# Nanobody designs against a Halorussus DUF7718 family protein

Target, the DUF7718 family protein: MPTFNYRYGVGSYRAKEYQIGVRAEPEVYDRESFAVVLFYTRSNGEYVEVAKIDDSEHEEGTVHFDRYYRADGANRKDFDVDVDSLFEAEDLVKDNWRRYARLYEENHEGQD

Starting nanobody, numbered sequentially along its chain: DVQLVESGGGLVQPGGSLRLSCAYSGSTGGINSVDWYRQAPGKERELVAGIFRRLGSPADSTNYADSVKGRFTISRDSAKNTVYLQMNSLKPEDTAVYYCNAFSTEGREYYTYWGQGTQVTVSS

This is the structural model for those sequences.
Amino acid sequence: MPTFNYRYGVGSYRAKEYQIGVRAEPEVYDRESFAVVLFYTRSNGEYVEVAKIDDSEHEEGTVHFDRYYRADGANRKDFDVDVDSLFEAEDLVKDNWRRYARLYEENHEGQD
Amino acid sequence: DVQLVESGGGLVQPGGSLRLSCAYSGSTGGINSVDWYRQAPGKERELVAGIFRRLGSPADSTNYADSVKGRFTISRDSAKNTVYLQMNSLKPEDTAVYYCNAFSTEGREYYTYWGQGTQVTVSS
Repeated sequence: MPTFNYRYGVGSYRAKEYQIGVRAEPEVYDRESFAVVLFYTRSNGEYVEVAKIDDSEHEEGTVHFDRYYRADGANRKDFDVDVDSLFEAEDLVKDNWRRYARLYEENHEGQD
Repeated sequence: DVQLVESGGGLVQPGGSLRLSCAYSGSTGGINSVDWYRQAPGKERELVAGIFRRLGSPADSTNYADSVKGRFTISRDSAKNTVYLQMNSLKPEDTAVYYCNAFSTEGREYYTYWGQGTQVTVSS
């Protein structure tokens, strides 16, 4: 499980307790990078990422959205998000967490 | 090391109100978020409400399950290391054991702490 500056529960879906974790380094007002992660933990302790917005640099751009809830999401980075701040990214994931959870279950059923 | 103690549960009639408290003690400086969960017999544990501080924010943020929005209010008194859950317009469906849950971020380790729970029964 990665280190987060904070995390909180957003709800339950099909017996899984979903959480958002937020990381910013080095600090919120002087940070060089951030990540916002929607995740749950399996009963065996396995950490499962469902969606992540992250501003690590890549050849296509800086801010990207890892849509793990899609069938090919583990091998794909999308640069189609229009968020300029950590709080915008956090709000986007928080506002859509249930939809991401539903899609993850539909596309990865039986992988638990 | 952190200890959580829930209190304020009891028997109440439908439409009534209760206020739950979650007092945390010990090495509490790393606690950012406190959630309330509930579990009825034979059912899965579910999130009820959470309170947390966003990075750099001057105020706490809150989150609620859809089933309790408009009826329950979570709040925090940081000076007393206590989180409250005000429950209004209670329904029989709210009957459950209520647990508070806190996350500590001290050092490199995550520690999750659970209280022992407090019973809420909504019945005529």

All structures and binding effects here come from computation rather than experiment.

## Design 1

The CDR3 replacements F103W, T105Y and Y110I are predicted to diminish binding. In the starting design, binder Phe103 rests against target Arg7 and Gln19, Thr105 grazes target Phe4 and Asn5, and Tyr110 covers the target's N-terminus, hydrogen-bonding to its backbone. Isoleucine cannot supply tyrosine's hydroxyl, which may matter, but the variant has no reliable pose to inspect. The starting sequence remains the working design.

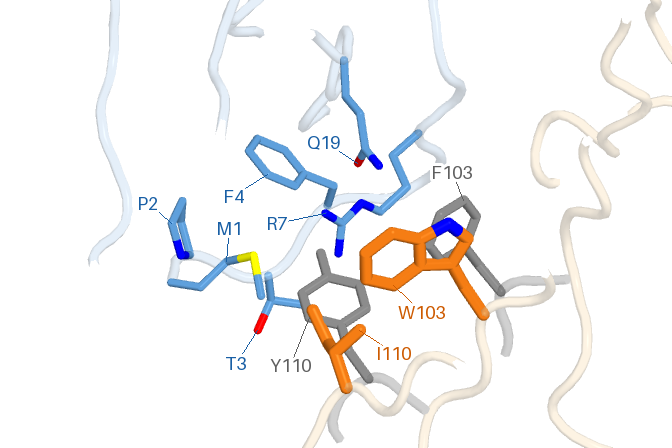
Y110I and F103W near target Met1 to Phe4, Arg7 and Gln19, with old side chains gray, new ones orange and target residues blue. Only one of the repeated predictions is pictured each time, with dashes for its possible hydrogen bonds; the text follows the consensus of the predictions, so the two can differ.

## Design 2

For N32M, F52Y and R54Y, the predicted effect is negative. All three original residues touch target Tyr6, and binder Arg54 also forms salt bridges with target Glu90 and Asp91. Losing that positive charge is a plausible cost, though the new complex is too uncertain to confirm it.

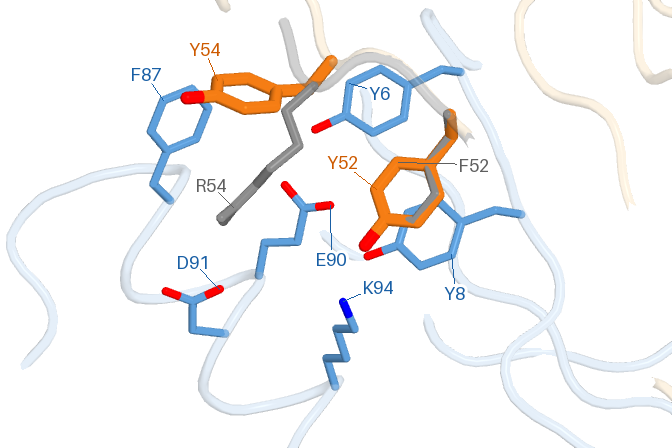
R54Y and F52Y laid onto the earlier pose, near target Tyr6, Tyr8, Glu90 and Asp91.

## Design 3

Combining F52W, F103W and Y110W is predicted to diminish binding. Binder Phe52 normally lies against target Tyr6 and Tyr8. Every position stays aromatic, yet no dependable pose emerges, perhaps because the larger rings crowd the interface.

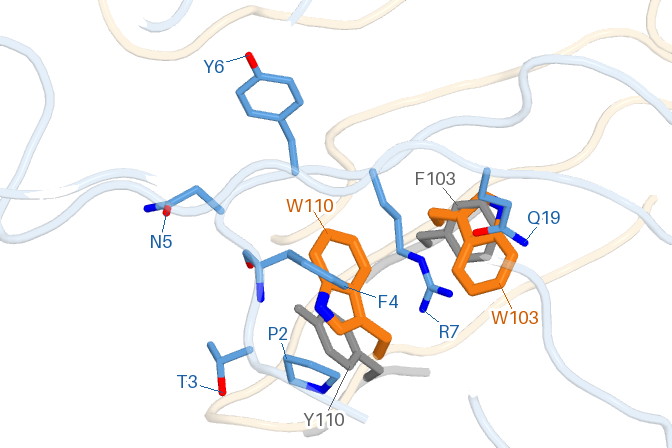
Y110W and F103W beside target Pro2 to Arg7 and Gln19.

## Design 4

F52I and L55I, both in CDR2, have a negative predicted effect. Binder Leu55 nestles among target Asn5, Tyr6, Ala24, Val28 and Leu86. Isoleucine keeps both positions hydrophobic, but branches nearer the backbone and offers no flat ring for the target's tyrosines. The placement is uncertain, so a shape mismatch is only an inference.

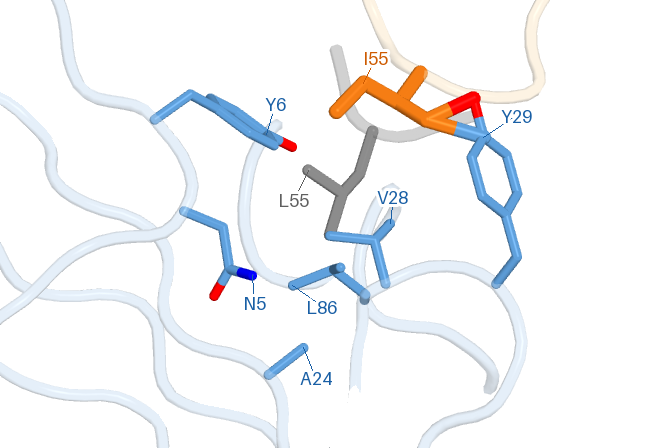
L55I among target Asn5, Tyr6, Ala24, Val28 and Leu86.

## Design 5

Together, S33T, R54F and F103L are predicted to diminish binding. Binder Ser33 hydrogen-bonds to the backbone of target Arg7, a bond threonine could in principle keep. Phenylalanine cannot replace Arg54's salt bridges, and leucine removes the ring beside target Arg7. Without a trustworthy pose, these effects cannot be separated.

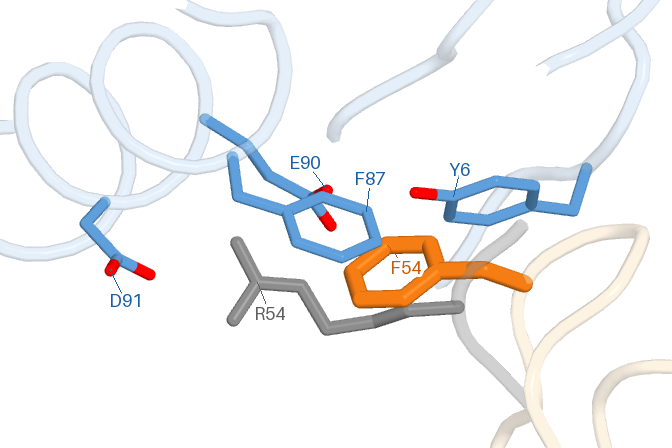
R54F laid onto the earlier pose, near target Tyr6, Phe87, Glu90 and Asp91.

## Design 6

The predicted effect of F52M, F103S and Y110I is negative. They strip out the binder rings facing the target's Tyr6 and Tyr8, its Arg7 and its N-terminus. The variant finds no convincing placement, and any one of the three could be responsible.

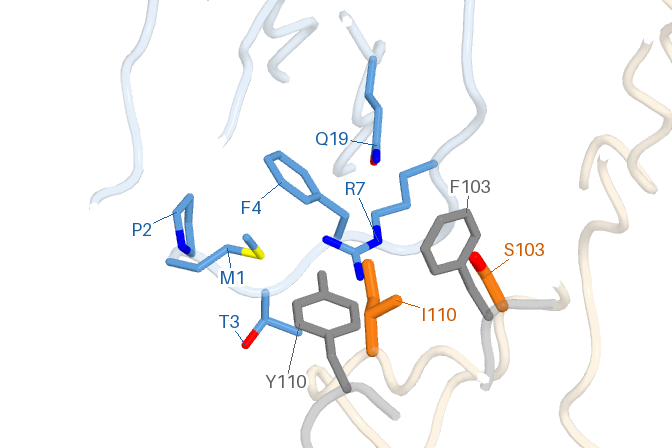
Y110I and F103S laid onto the earlier pose, near target Met1 to Phe4, Arg7 and Gln19.

## Design 7

N32D, F52E and F103G are predicted to diminish binding. Two acids replace binder residues that touched target Tyr6, while glycine removes the side chain against target Arg7 and Gln19. Burying charge against aromatic rings may be costly, although the modelled complex is unreliable.

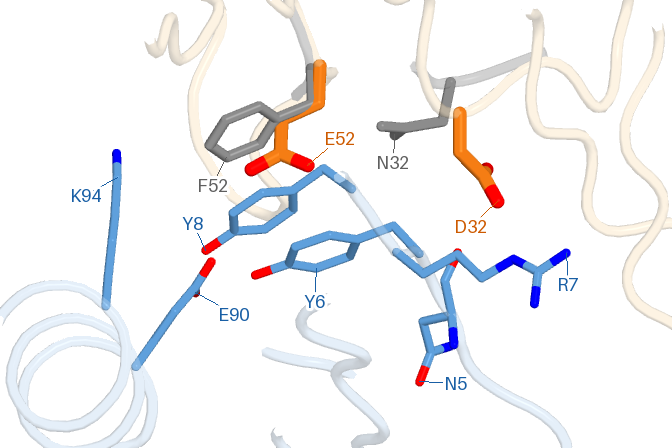
F52E and N32D laid onto the earlier pose, near target Tyr6, Tyr8 and Glu90.

## Design 8

With N32I, F52S and Y110W, the predicted effect is negative and the pose unresolved. Serine is probably too small to cover target Tyr6 and Tyr8 as binder Phe52 does. Tryptophan may also fail to reproduce Tyr110's bonds to the backbone of target Pro2 and Phe4.

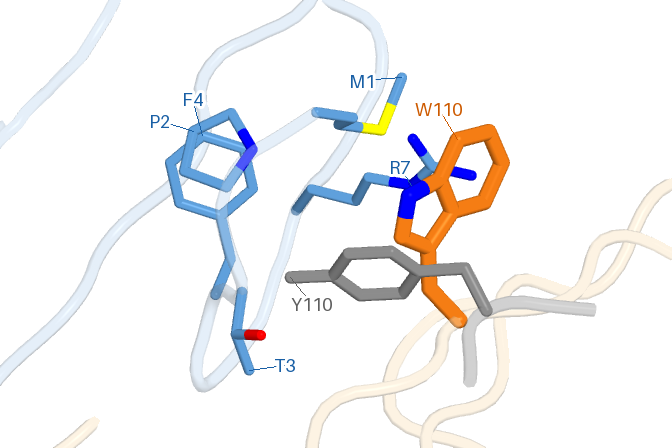
Y110W laid onto the earlier pose, near target Met1 to Phe4 and Arg7.

## Design 9

Introducing F52G, R54I and T105L is predicted to diminish binding. The binder gives up both a ring against target Tyr6 and the charge facing target Glu90. Those losses seem likelier causes than changing the marginal Thr105 contact, but no firm pose shows this.

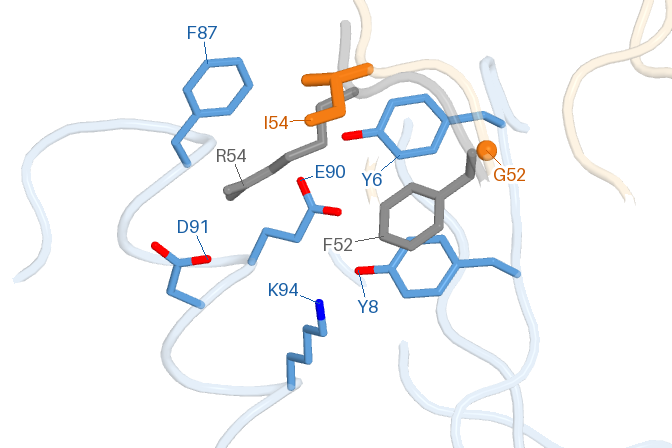
R54I and F52G laid onto the earlier pose, near target Tyr6, Tyr8, Glu90 and Asp91.

## Design 10

R54G and R108K carry a negative predicted effect, with no dependable pose. Binder Arg108 only brushes target Thr3, and lysine preserves its charge. Suspicion therefore falls on glycine, which erases Arg54's salt bridges and its contact with target Tyr6 and Phe87.

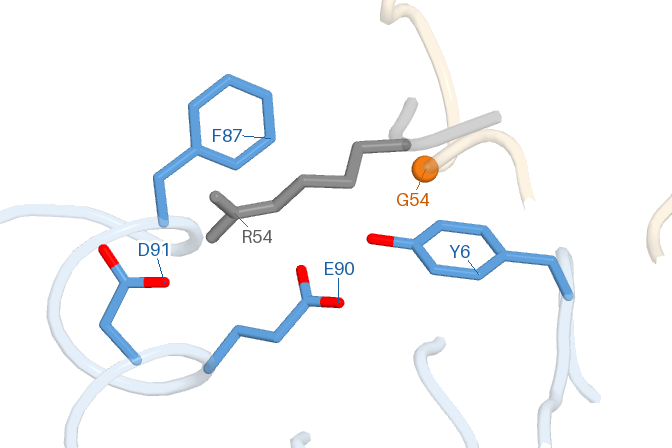
R54G laid onto the earlier pose, near target Tyr6, Phe87, Glu90 and Asp91.

## Design 11

L55D and Y111A are predicted to boost binding greatly. Binder Asp55 trades leucine's broad hydrophobic contact for a hydrogen bond to target Asn5. Ala111 just reaches target Arg7, whereas the tyrosine had no steady partner.

Elsewhere, binder Arg54 gains a hydrogen bond to target Tyr6 and Ser33 settles against target Tyr8, while binder Arg45 loses its salt bridge with target Glu17. The pair may seat the loops better along the target strand, though neither replacement is tested alone. This becomes the working design.

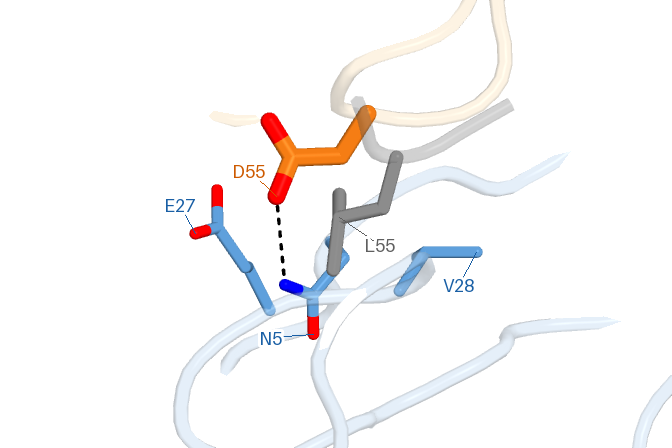
L55D near target Asn5, Glu27 and Val28, with the old binder laid onto the new pose.

## Design 12

For S33L, F52Y and F103W, the predicted effect is strongly negative. All three original residues touch target Tyr8 in the working design, and each replacement is larger. Crowding along this strand could explain why no reliable pose is found.

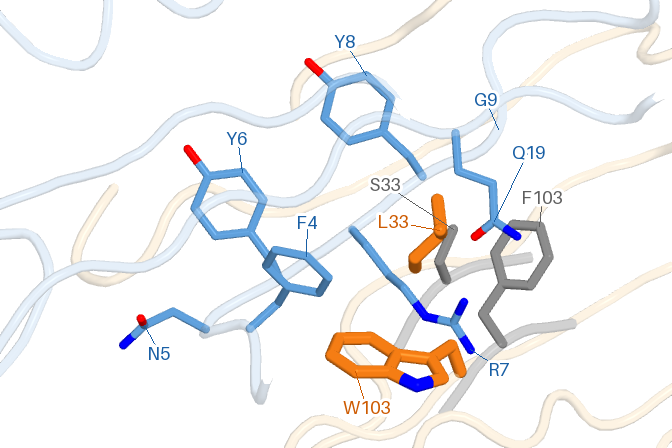
F103W and S33L beside the target segment from Phe4 to Gly9 and Gln19.

## Design 13

F103S, Y110D and T112S are predicted to boost binding. Binder Ser103 gives up the ring's contact with target Tyr8 and Gly9, but still touches Arg7 and now hydrogen-bonds to Gln19. Tyr110, which by now lies against target Thr41 and Gly45, becomes an aspartate with little contact. Ser112 grazes target Arg7, and binder Thr105 settles onto target Phe4.

Smaller polar residues may let CDR3 sit closer. F103S also appears in Design 6, so its value may depend on the accompanying residues. All three replacements join the working design.

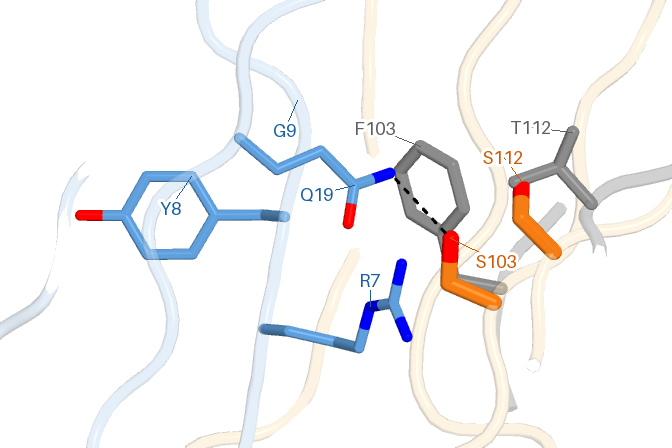
F103S and T112S near target Arg7, Tyr8, Gly9 and Gln19.

## Design 14

D55L, D110F and A111T are predicted to diminish binding sharply. Binder Leu55 touches target Tyr6 and Leu86 but forfeits the hydrogen bond to Asn5. Phe110 leans on target Met1 and Arg7, and Thr111 has no lasting partner. Binder Arg54 gains contact with target Phe87 but loses its bond to Tyr6, and Asn32 loses its bond to the target's Arg7 backbone. The added hydrophobic contact apparently does not repay these polar losses.

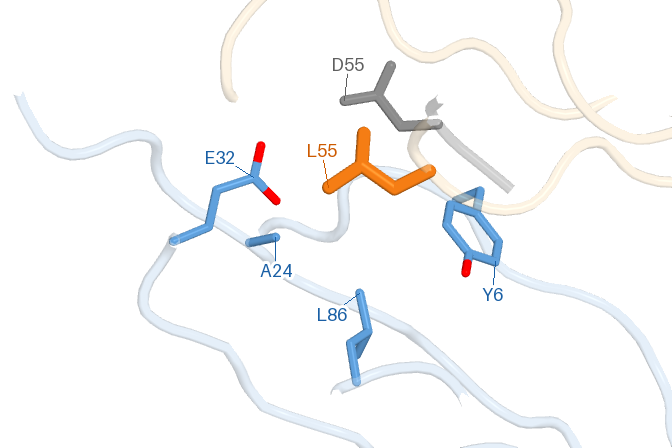
D55L near target Tyr6, Ala24 and Leu86, with the old binder laid onto the new pose.

## Design 15

The predicted effect of T105V, E106G and E109D is positive. Binder Val105 keeps threonine's contact with target Phe4 and Tyr6 and extends it to Arg7. Swapping a hydroxyl for a methyl plausibly suits this aromatic patch. Gly106 skims target Thr3 and Phe4, while position 109 stays without a steady contact. Binder Asn63 also gains a hydrogen bond to target Lys94. The three are carried forward together, with their separate contributions unknown.

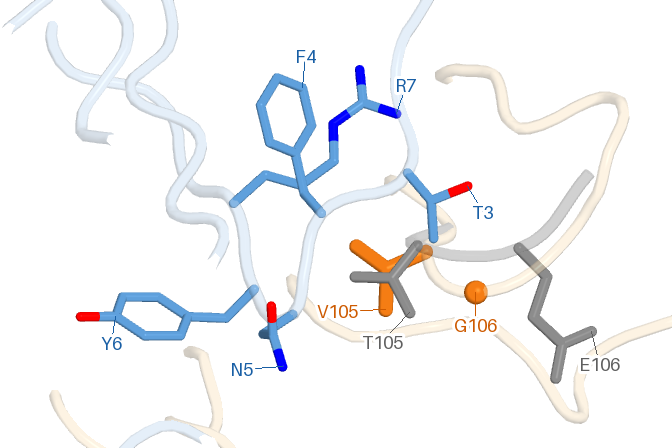
T105V and E106G beside target Thr3 to Arg7.

## Design 16

D35H, R54V and D110Q are predicted to diminish binding substantially, leaving no credible pose. Binder Asp35 hydrogen-bonds to the backbone of target Gly9, a geometry histidine may not match. Valine can make neither Arg54's bond to target Tyr6 nor its salt bridge to Glu90. Asp110 has little contact to lose.

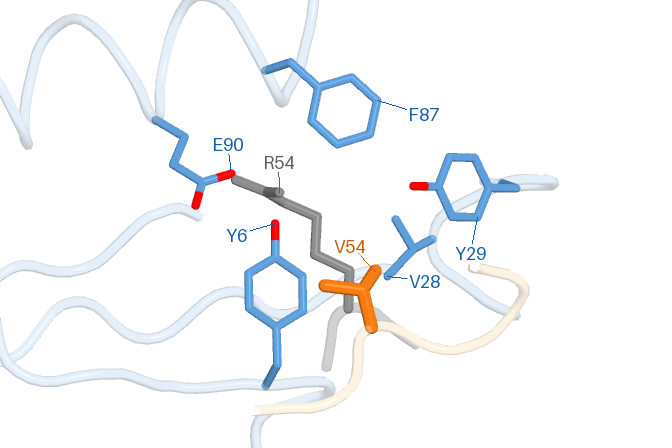
R54V near target Tyr6, Phe87 and Glu90.

## Design 17

N32R, F52L and V105I have a strongly negative predicted effect. All three alter binder residues around target Tyr6. Arginine may disrupt Asn32's backbone bond to target Arg7 while bringing like charges together, and leucine lacks Phe52's ring. The pose is too doubtful to test either idea.

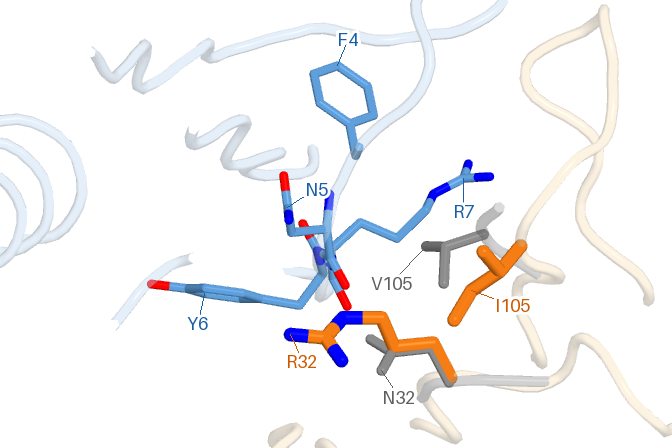
V105I and N32R laid onto the earlier pose, near target Phe4 to Arg7.

## Design 18

S103K and S104V are predicted to diminish binding markedly. Binder Lys103 touches target Arg7, Tyr8 and Gln19 but lacks serine's hydrogen bond to Gln19. Val104 retains its backbone bond to target Arg7. The pose shifts, separating binder Val105 from target Phe4 and binder Trp114 from target Glu17. Extra bulk, or positive charge beside target Arg7, may be responsible.

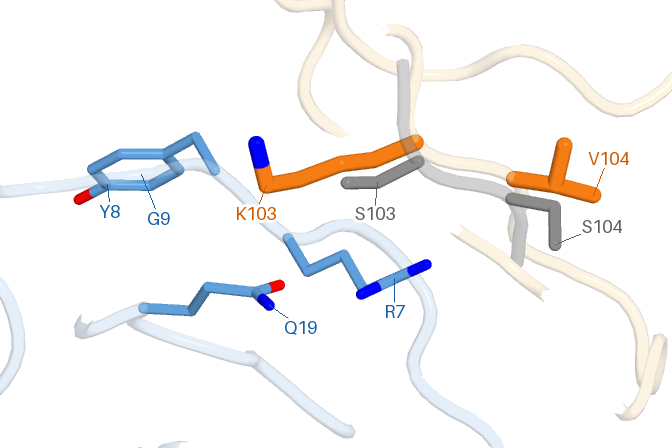
S103K and S104V near target Arg7, Tyr8, Gly9 and Gln19.

## Design 19

For S57W, S103D and D110I, the predicted effect is strongly negative. Binder Ser57 and Asp110 only skim the target, the former at Tyr29, while Ser103 bonds to target Gln19. Aspartate might seem a good partner for target Arg7, yet no reliable pose results, and the contacts do not explain why.

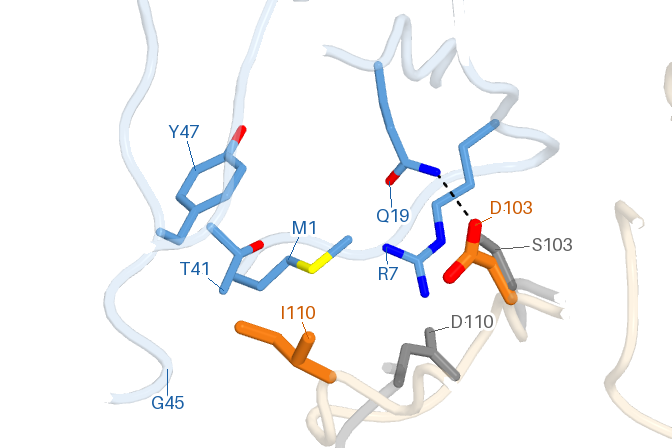
S103D and D110I near target Met1, Arg7, Gln19 and Thr41.

## What the predictions favor

Design 15 is the best overall and is predicted to bind far better than the start. It carries L55D, F103S, T105V, E106G, E109D, Y110D, Y111A and T112S.

Final sequence: DVQLVESGGGLVQPGGSLRLSCAYSGSTGGINSVDWYRQAPGKERELVAGIFRRDGSPADSTNYADSVKGRFTISRDSAKNTVYLQMNSLKPEDTAVYYCNASSVGGRDDASYWGQGTQVTVSS

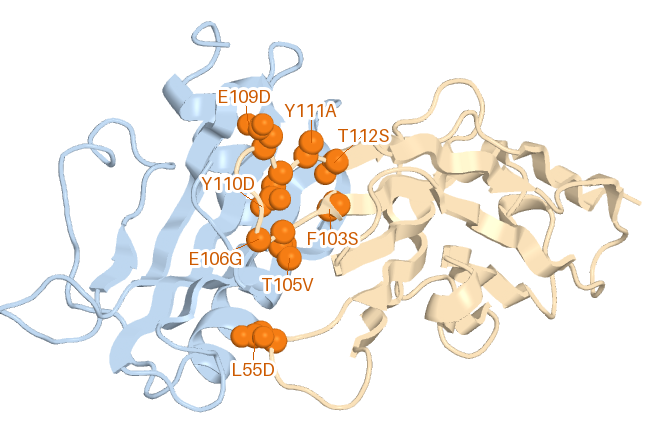
The final complex, with the target pale blue, the binder pale orange and side chains that differ from the start as orange spheres.

The predictions favor a binder that follows the target strand from Asn5 to Gly11. Small polar residues at binder positions 32, 33 and 35 bond to its backbone, Phe52 covers target Tyr6 and Tyr8, and Arg54 links target Tyr6 with Glu90. Asp55 supplies a bond to target Asn5, despite lying near the like-charged Glu27.

In CDR3, the favored side chains are compact: serines at 103 and 112 bond to target Gln19 and Arg7, and valine at 105 meets target Phe4 and Tyr6. The framework also contributes, with binder Leu47 against target Val10 and Gly11, and Tyr37 and Trp114 against target Glu17.

The predictions argue against replacing binder Phe52 or Arg54, adding bulk at 103, or trading these hydrogen bonds for hydrophobic contact. Because every design changes several residues, these preferences are inferred from combinations.